Single-residue edits to a nanobody designed against an alanine racemase C-terminal domain-containing protein

The target was an alanine racemase C-terminal domain-containing protein from Actinomycetota.

Target sequence: MSSRANPGKLRRELRFDRTIVNQNLSSLSLEFDTVKPLISAMNEPNGLLDLHGTELLLLEKVLGLRTEKPAVSLVGELVSVKQVPQGTGVSYGYLSRTSNQSNLALVALGFSDGLPRSATNLLRAGIAGQVFGGIGRIAMDQCVFDIGDAKFEVGSEVTLFGAHYSLEALAKDSGFTPLEILGRITARVTRTWVE

Starting nanobody, numbered sequentially along the chain: QVQLVESGGGLVQPGGSLRLSCAASGFTFRDFILYWVRQAPGKGPEWLSHMLLLLGKIKYTDSVKGRFTISRDNAKNTLYLQMNSLKPDDTAVYYCVARNLLNPTIQYWGQGTQVTVSS

A model of the two together, with the target as the first chain:
Amino acid sequence: MSSRANPGKLRRELRFDRTIVNQNLSSLSLEFDTVKPLISAMNEPNGLLDLHGTELLLLEKVLGLRTEKPAVSLVGELVSVKQVPQGTGVSYGYLSRTSNQSNLALVALGFSDGLPRSATNLLRAGIAGQVFGGIGRIAMDQCVFDIGDAKFEVGSEVTLFGAHYSLEALAKDSGFTPLEILGRITARVTRTWVE
Amino acid sequence: QVQLVESGGGLVQPGGSLRLSCAASGFTFRDFILYWVRQAPGKGPEWLSHMLLLLGKIKYTDSVKGRFTISRDNAKNTLYLQMNSLKPDDTAVYYCVARNLLNPTIQYWGQGTQVTVSS
């Protein structure tokens, strides 16, 4: 039986780790209420454009965006797995092809959610503690990963950036800053706090 | 060439008021958290109040809340502490402190001004 949630409520989360945020705030001798407006601005359309340079730098430090332990991860849902032969074309124009017979994992996050299209073929997905490479163009609502021989249930949680692949690494690979990527994540992606 | 110079201290009777000033130069207030800190003889420093200009936040410790007010004048680059309802326990040297928002190891301290509350 598929473990997929209601099709109209696909999981799309920008997940904030409160413990890491609190540790960073303690190092700065600041309280959460002091920085809460900055985090809220990041979630508003164009909200980061209204912030001054020092406010942006503070937000980066609070969220640990330039560190090995960022407080933010992007989480999506596995919606399809399809086995394909070697050399199978993936996405528009078949600009990418599988190098082996593989399972292709389709994940419900695309450029309409804020993923940078310049990260085509550069994404790294975390699924159940394993890491897989993206393949093909990032589509409007989805992206694809070559998971080799691995098998995962539809509805499985997929992390697009987090502990396995930092936001800073994604930013470097795609030609953005970490804050530019976060500022592009759209309202369709739910913001959640964990701990 | 950063300077913080406190003034306005003195002797005052219990229940009285004083206004302390901190003239600042050599840095941009916006990038710093501005504090008033006091130290009574033989005691450790007590961080009374701070102003974070960038985010519009002002905080007070419980011992002075409602009696003391921190404020600033950007044109004069000056921080103020209005102290009302003074008690003998408020007797201390009062310091103005500026701490860099992004690097808390960068701190500047004034020389202090003495406040004595005594009948």

All structures and binding outcomes described here were predicted by computation, and none was measured.

(1) Predicted binding by the p.Asp31Tyr mutant fell far below that of the starting design, which remained the incumbent, the design on which the next edit was made. Asp31, in the binder's CDR1 loop, had formed a hydrogen bond with target Thr54, whereas the mutant could not be placed reliably on the target. A short carboxylate probably suited the threonine in a way that the longer, bulkier tyrosine could not reproduce.

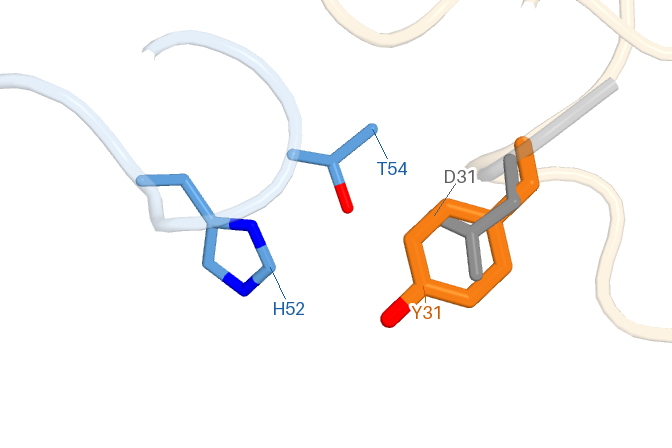
The p.Asp31Tyr edit, with the old side chain in gray, the new one in orange, and target His52 and Thr54 in blue. Each close-up shows one of several predicted models, with close polar atoms joined by dashes; only those that persist from model to model count as bonds in the text.

(2) With p.Arg99Leu, engagement with the target was predicted to fade sharply, and the edit was dropped. Arg99 in the binder's CDR3 had been hydrogen-bonded to target Ser29 and to the backbone of target Leu28. The leucine mutant had no dependable binding mode, plausibly because a hydrocarbon side chain could not supply those bonds.

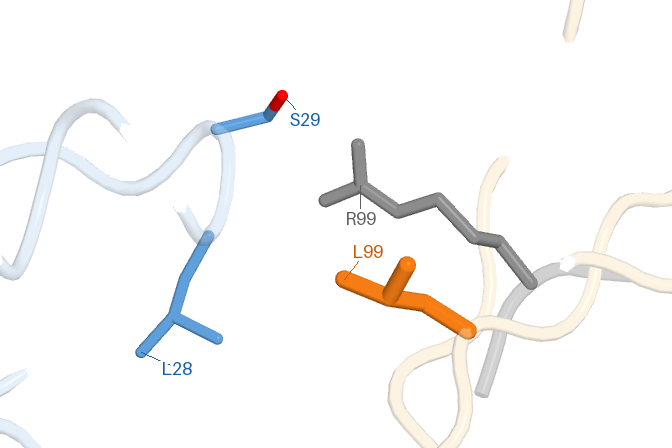
The p.Arg99Leu edit beside target Leu28 and Ser29.

(3) Of the incumbent and the p.Gln107Glu mutant, the better predicted binder was the incumbent, which was retained. Gln107 in the binder's CDR3 had made no persistent contact with the target, yet the modelled complex became uncertain with glutamate there. The edit added a negative charge with little change in shape, and the contacts did not explain the loss.

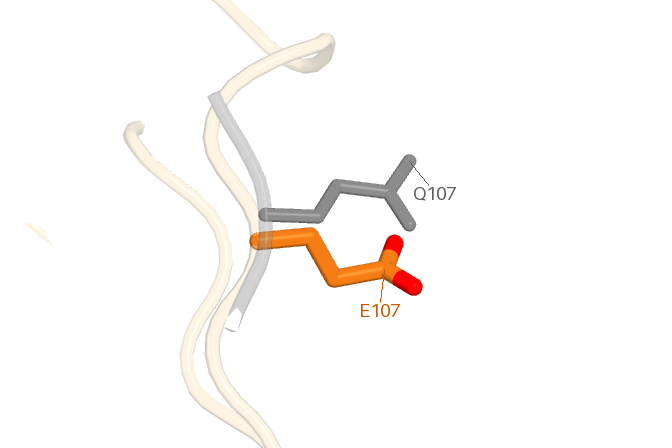
The p.Gln107Glu edit, with no target residue near enough to be drawn.

(4) Computed binding by the p.Ile33Pro mutant trailed that of the incumbent by a wide margin, and the isoleucine was kept. Binder Ile33, in CDR1, had only grazed target Leu30, but the mutant lacked a well-defined position on the target. Because proline restricts the backbone and removes its amide hydrogen, a change in local binder structure may have mattered more than that light contact.

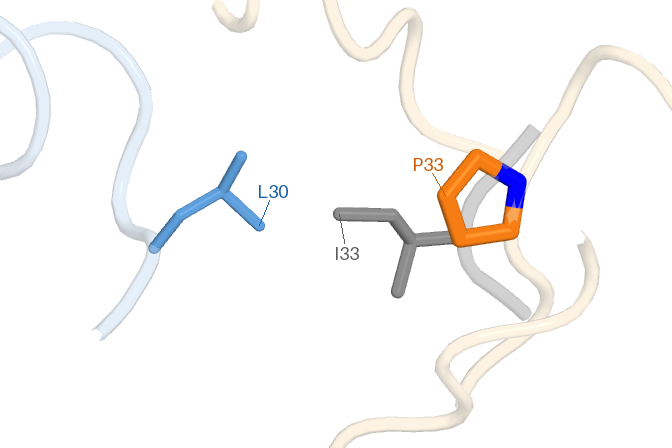
The p.Ile33Pro mutant laid onto the incumbent's pose, near target Leu30.

(5) The p.Leu102Phe mutant was expected to engage the target much more weakly than the incumbent and was discarded. Leu102 in the binder's CDR3 had nestled against Thr54, Leu57, Leu58 and Lys61 along a target helix. No credible complex emerged with phenylalanine. Since the side chain was still hydrophobic, the result suggested that this surface selected for shape, accepting a branched aliphatic group more readily than a flat ring.

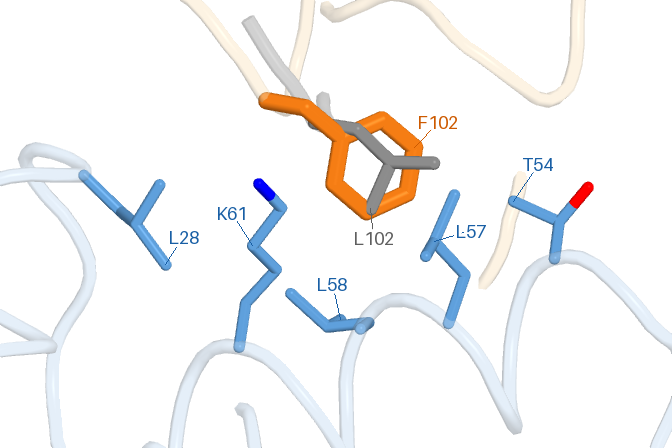
The p.Leu102Phe edit among target Leu28, Thr54, Leu57, Leu58 and Lys61.

(6) Between the incumbent and the p.Pro104Phe mutant, the predictions strongly favored the incumbent, which stayed in place. Binder Pro104, in CDR3, had rested against target Leu28, and the mutant's contacts could not be assigned with confidence. Proline may have provided both a compact nonpolar surface and a constraint on the loop, a combination that phenylalanine lacked.

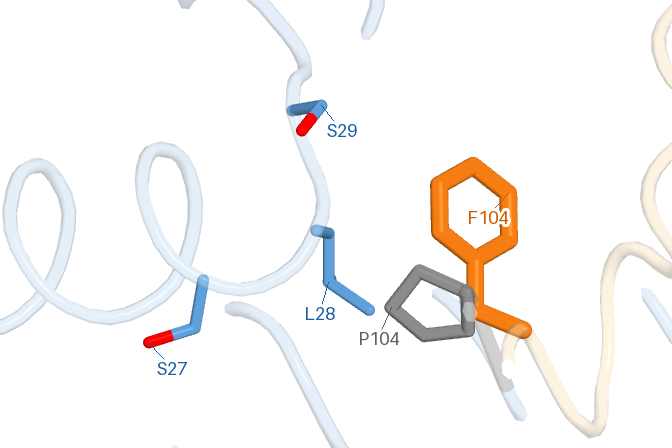
The p.Pro104Phe mutant superimposed on the incumbent's pose, with target Ser27, Leu28 and Ser29.

(7) Modelled binding by the p.Leu102Gln mutant lagged far behind that of the incumbent, so the edit was not kept. The packing of binder Leu102 against target Thr54, Leu57, Leu58 and Lys61 gave way to an uncertain arrangement. Glutamine is close to leucine in size, but its polar amide was probably costly to bury against the target's leucines.

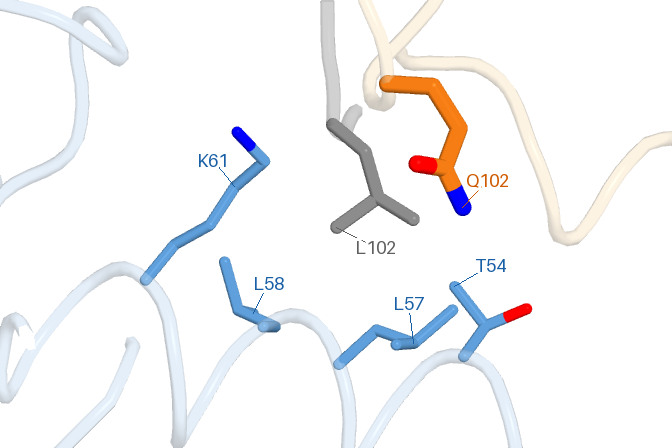
The p.Leu102Gln mutant laid onto the incumbent's pose, with target Thr54, Leu57, Leu58 and Lys61.

(8) For p.Leu102Tyr, predicted engagement with the target weakened greatly, and the incumbent was unchanged. Binder Leu102 had fitted the helical patch of target Thr54, Leu57, Leu58 and Lys61, but no reliable fit was found with tyrosine. Together with the phenylalanine and glutamine mutants, this implied that the site required both the nonpolar character of leucine and something close to its shape.

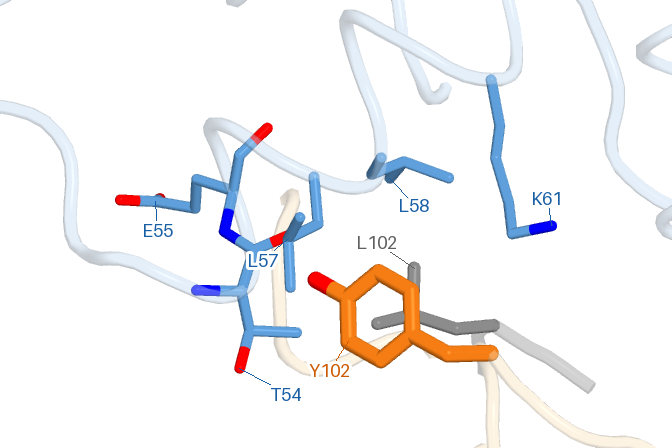
The p.Leu102Tyr mutant overlaid on the incumbent's pose, with target Thr54, Glu55, Leu57, Leu58 and Lys61.

(9) Of the p.Arg99Gly mutant and the incumbent, the better computed binder was by far the incumbent, and arginine was retained. Glycine removed the binder side chain that had bonded to target Ser29 and the Leu28 backbone, leaving the complex poorly defined. Added loop flexibility may have contributed, but leucine had also failed here, so the lost hydrogen bonding was the simpler explanation for both mutants.

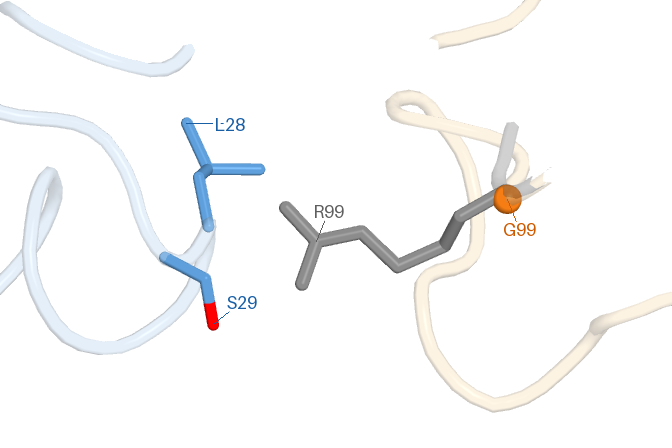
The p.Arg99Gly mutant laid onto the incumbent's pose, beside target Leu28 and Ser29.

(10) Predicted binding by the p.Asn100Pro mutant surpassed that of the incumbent, and the edit was carried forward. Neither asparagine nor proline at this position in the binder's CDR3 made a lasting contact with the target. Elsewhere, binder Asp31 gained packing against target Thr54, while binder Leu55 lost its packing against target Leu38. These shifts did not clearly account for the improvement. Proline may have acted indirectly, by steadying the loop that presented binder Arg99, Leu101 and Leu102.

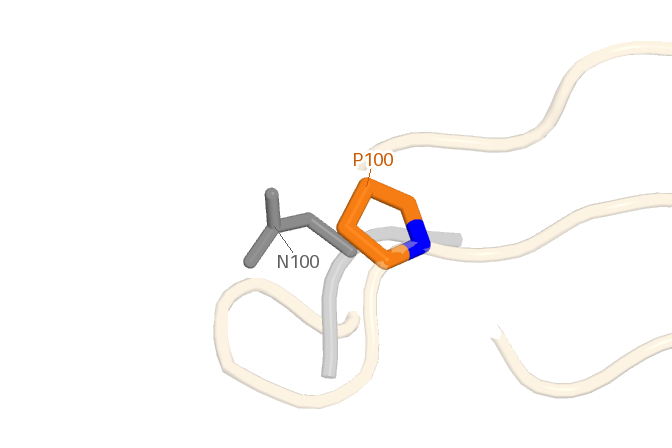
The p.Asn100Pro edit, with no target residue close enough to be shown.

(11) When p.Leu101Phe was added to the new incumbent, engagement with the target was predicted to fall steeply, and the edit was set aside. Leu101 in the binder's CDR3 had lain against target Leu30, whereas the mutant could not be positioned with any certainty. As at binder position 102, an aromatic ring was perhaps too large or too rigid for a space that accommodated leucine.

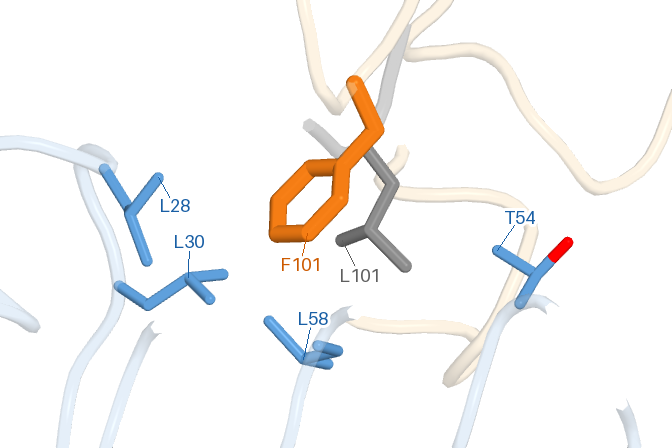
The p.Leu101Phe edit among target Leu28, Leu30, Thr54 and Leu58.

(12) Between the incumbent and the p.Leu55Ser mutant, the incumbent was much the stronger predicted binder and was kept. Leu55 in the binder's CDR2 had only brushed target Thr34, Leu38, Glu55 and Leu58, yet serine left no trustworthy binding mode. Even loose hydrophobic cover of this partly nonpolar surface appeared to matter, and a small polar side chain presumably could not provide it.

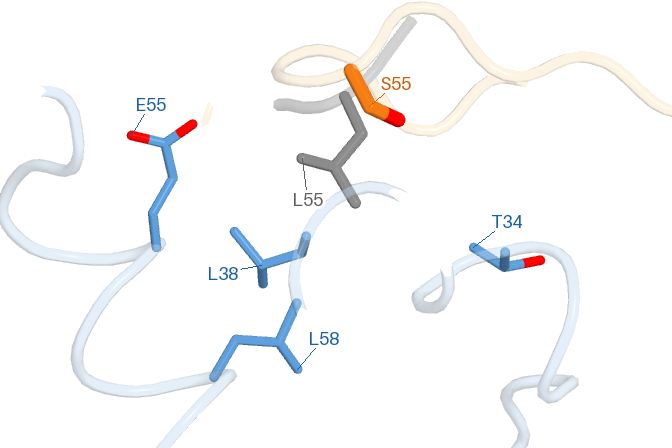
The p.Leu55Ser mutant superimposed on the incumbent's pose, with target Thr34, Leu38, Glu55 and Leu58.

(13) Computed binding by the p.Ile33His mutant trailed that of the incumbent, and the edit was not adopted. Binder Ile33 had made only marginal contact with target Leu30, and with histidine the placement of the nanobody became doubtful. So light a contact explained little, although the proline and histidine results were both consistent with isoleucine supporting the local shape of the binding surface.

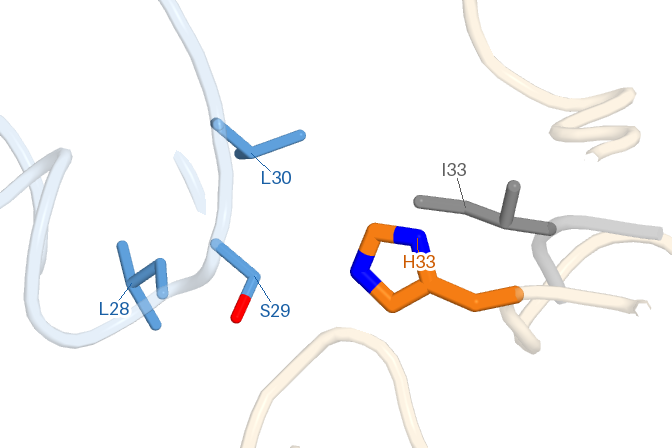
The p.Ile33His edit near target Leu28, Ser29 and Leu30.

(14) The p.Leu54Tyr mutant's hold on the target was predicted to be far weaker than the incumbent's, and leucine stayed. Binder Leu54, in CDR2, had packed against target Thr54 and Glu55, and no convincing interface was obtained after the edit. Although a tyrosine hydroxyl could in principle have bonded to these polar residues, there may have been too little room for the ring.

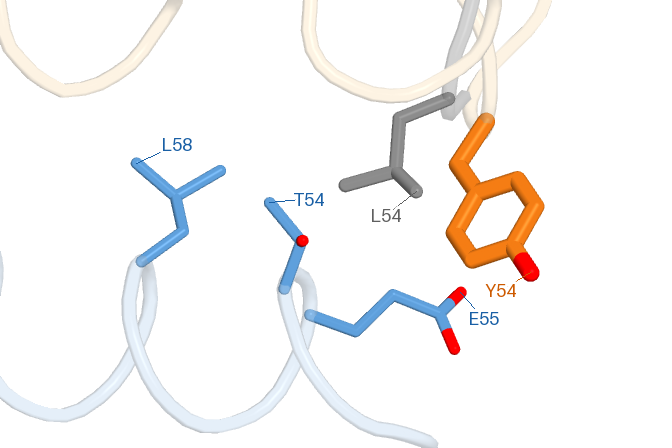
The p.Leu54Tyr edit beside target Thr54, Glu55 and Leu58.

(15) Of the incumbent and the p.Lys57His mutant, the better predicted binder was the mutant, which became the incumbent and carried both Pro100 and His57. At this position in the binder's CDR2, histidine lay against target Thr34 just as lysine had. The new contacts arose nearby, where binder Leu55 now packed against target Val35 and Pro37. Exchanging a long, charged side chain for a compact, mostly neutral ring may have let the loop settle against this nonpolar part of the target helix.

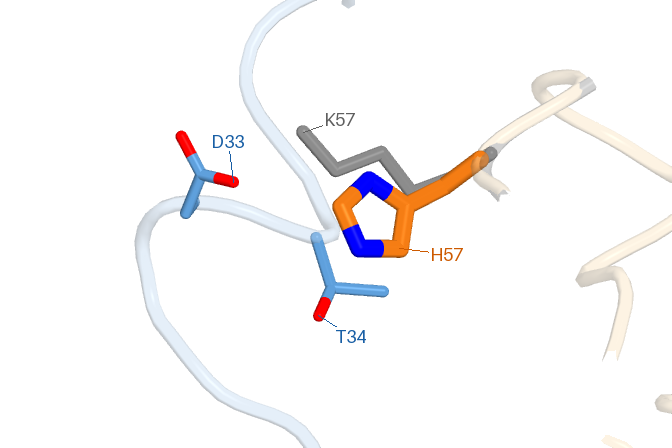
The p.Lys57His edit next to target Asp33 and Thr34.

(16) The p.Ile33His edit was made again, now alongside Pro100 and His57, and predicted binding fell far short of the incumbent's. The glancing contact of binder Ile33 with target Leu30 once more gave way to an ill-defined complex, and the edit was dropped. The change in CDR2 had thus not made histidine acceptable, which again hinted at a structural role for isoleucine.

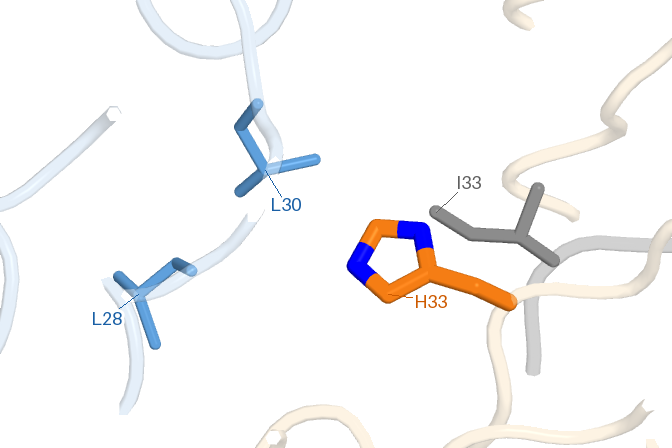
The p.Ile33His edit with target Leu28 and Leu30.

(17) With p.Leu55Phe, engagement with the target was predicted to intensify relative to the incumbent, and the edit was kept. Binder Leu55 had packed against target Val35 and Pro37. Phe55 preserved those contacts and also reached target Leu38 and Leu58, while binder Leu102 regained the packing against target Thr54 seen in the starting design. The larger ring probably filled the hydrophobic surface between the target's helical segments more completely, a reading consistent with the heavy loss on substituting serine.

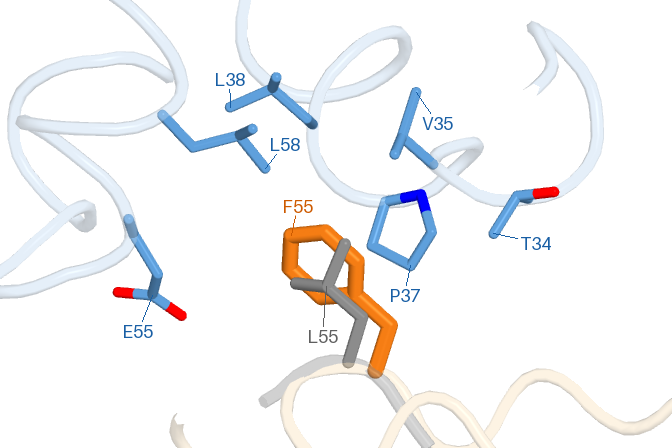
The p.Leu55Phe edit among target Thr34, Val35, Pro37, Leu38, Glu55 and Leu58.

The best design overall combined p.Leu55Phe, p.Lys57His and p.Asn100Pro. It was predicted to bind far better than the starting nanobody, and its interface was modelled with confidence.

Final sequence: QVQLVESGGGLVQPGGSLRLSCAASGFTFRDFILYWVRQAPGKGPEWLSHMLLLFGHIKYTDSVKGRFTISRDNAKNTLYLQMNSLKPDDTAVYYCVARPLLNPTIQYWGQGTQVTVSS

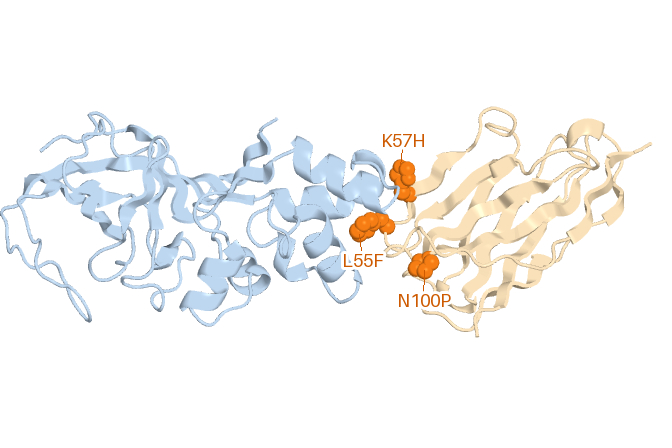
The whole final complex, with the target in pale blue, the binder in pale orange, and the side chains that differ from the starting design as orange spheres.

Taken together, the predictions favored a binder that covered the target's leucine-rich surface with nonpolar side chains sized to each site. In CDR3, these were Leu102 against target Thr54, Leu57, Leu58 and Lys61, Leu101 against target Leu30, and Pro104 against target Leu28, with proline preferred at position 100 despite its lack of steady contact. In CDR2, they favored a large hydrophobic residue at position 55, spanning target Val35, Pro37, Leu38 and Leu58, along with leucine at position 54 against target Glu55 and histidine at position 57 against target Thr34.

The predictions also favored keeping the binder's hydrogen-bonding side chains, Asp31 for target Thr54 and Arg99 for the backbone of target Leu28. In the final model, binder Arg30 and Lys59 formed salt bridges with target Glu55 and Glu31, respectively, and binder Leu52 lay against target Thr34, although no mutant tested these positions.

The substitutions to avoid, on this computed evidence, were the aromatic residues tried at binder positions 31, 54, 101, 102 and 104, polar residues at 55 and 102, side chains unable to hydrogen-bond at 99, proline or histidine at 33, and glutamate at 107. Among the positions tested, a larger hydrophobic side chain was favored only at 55, where leucine appeared to have left nonpolar target surface within reach but incompletely covered.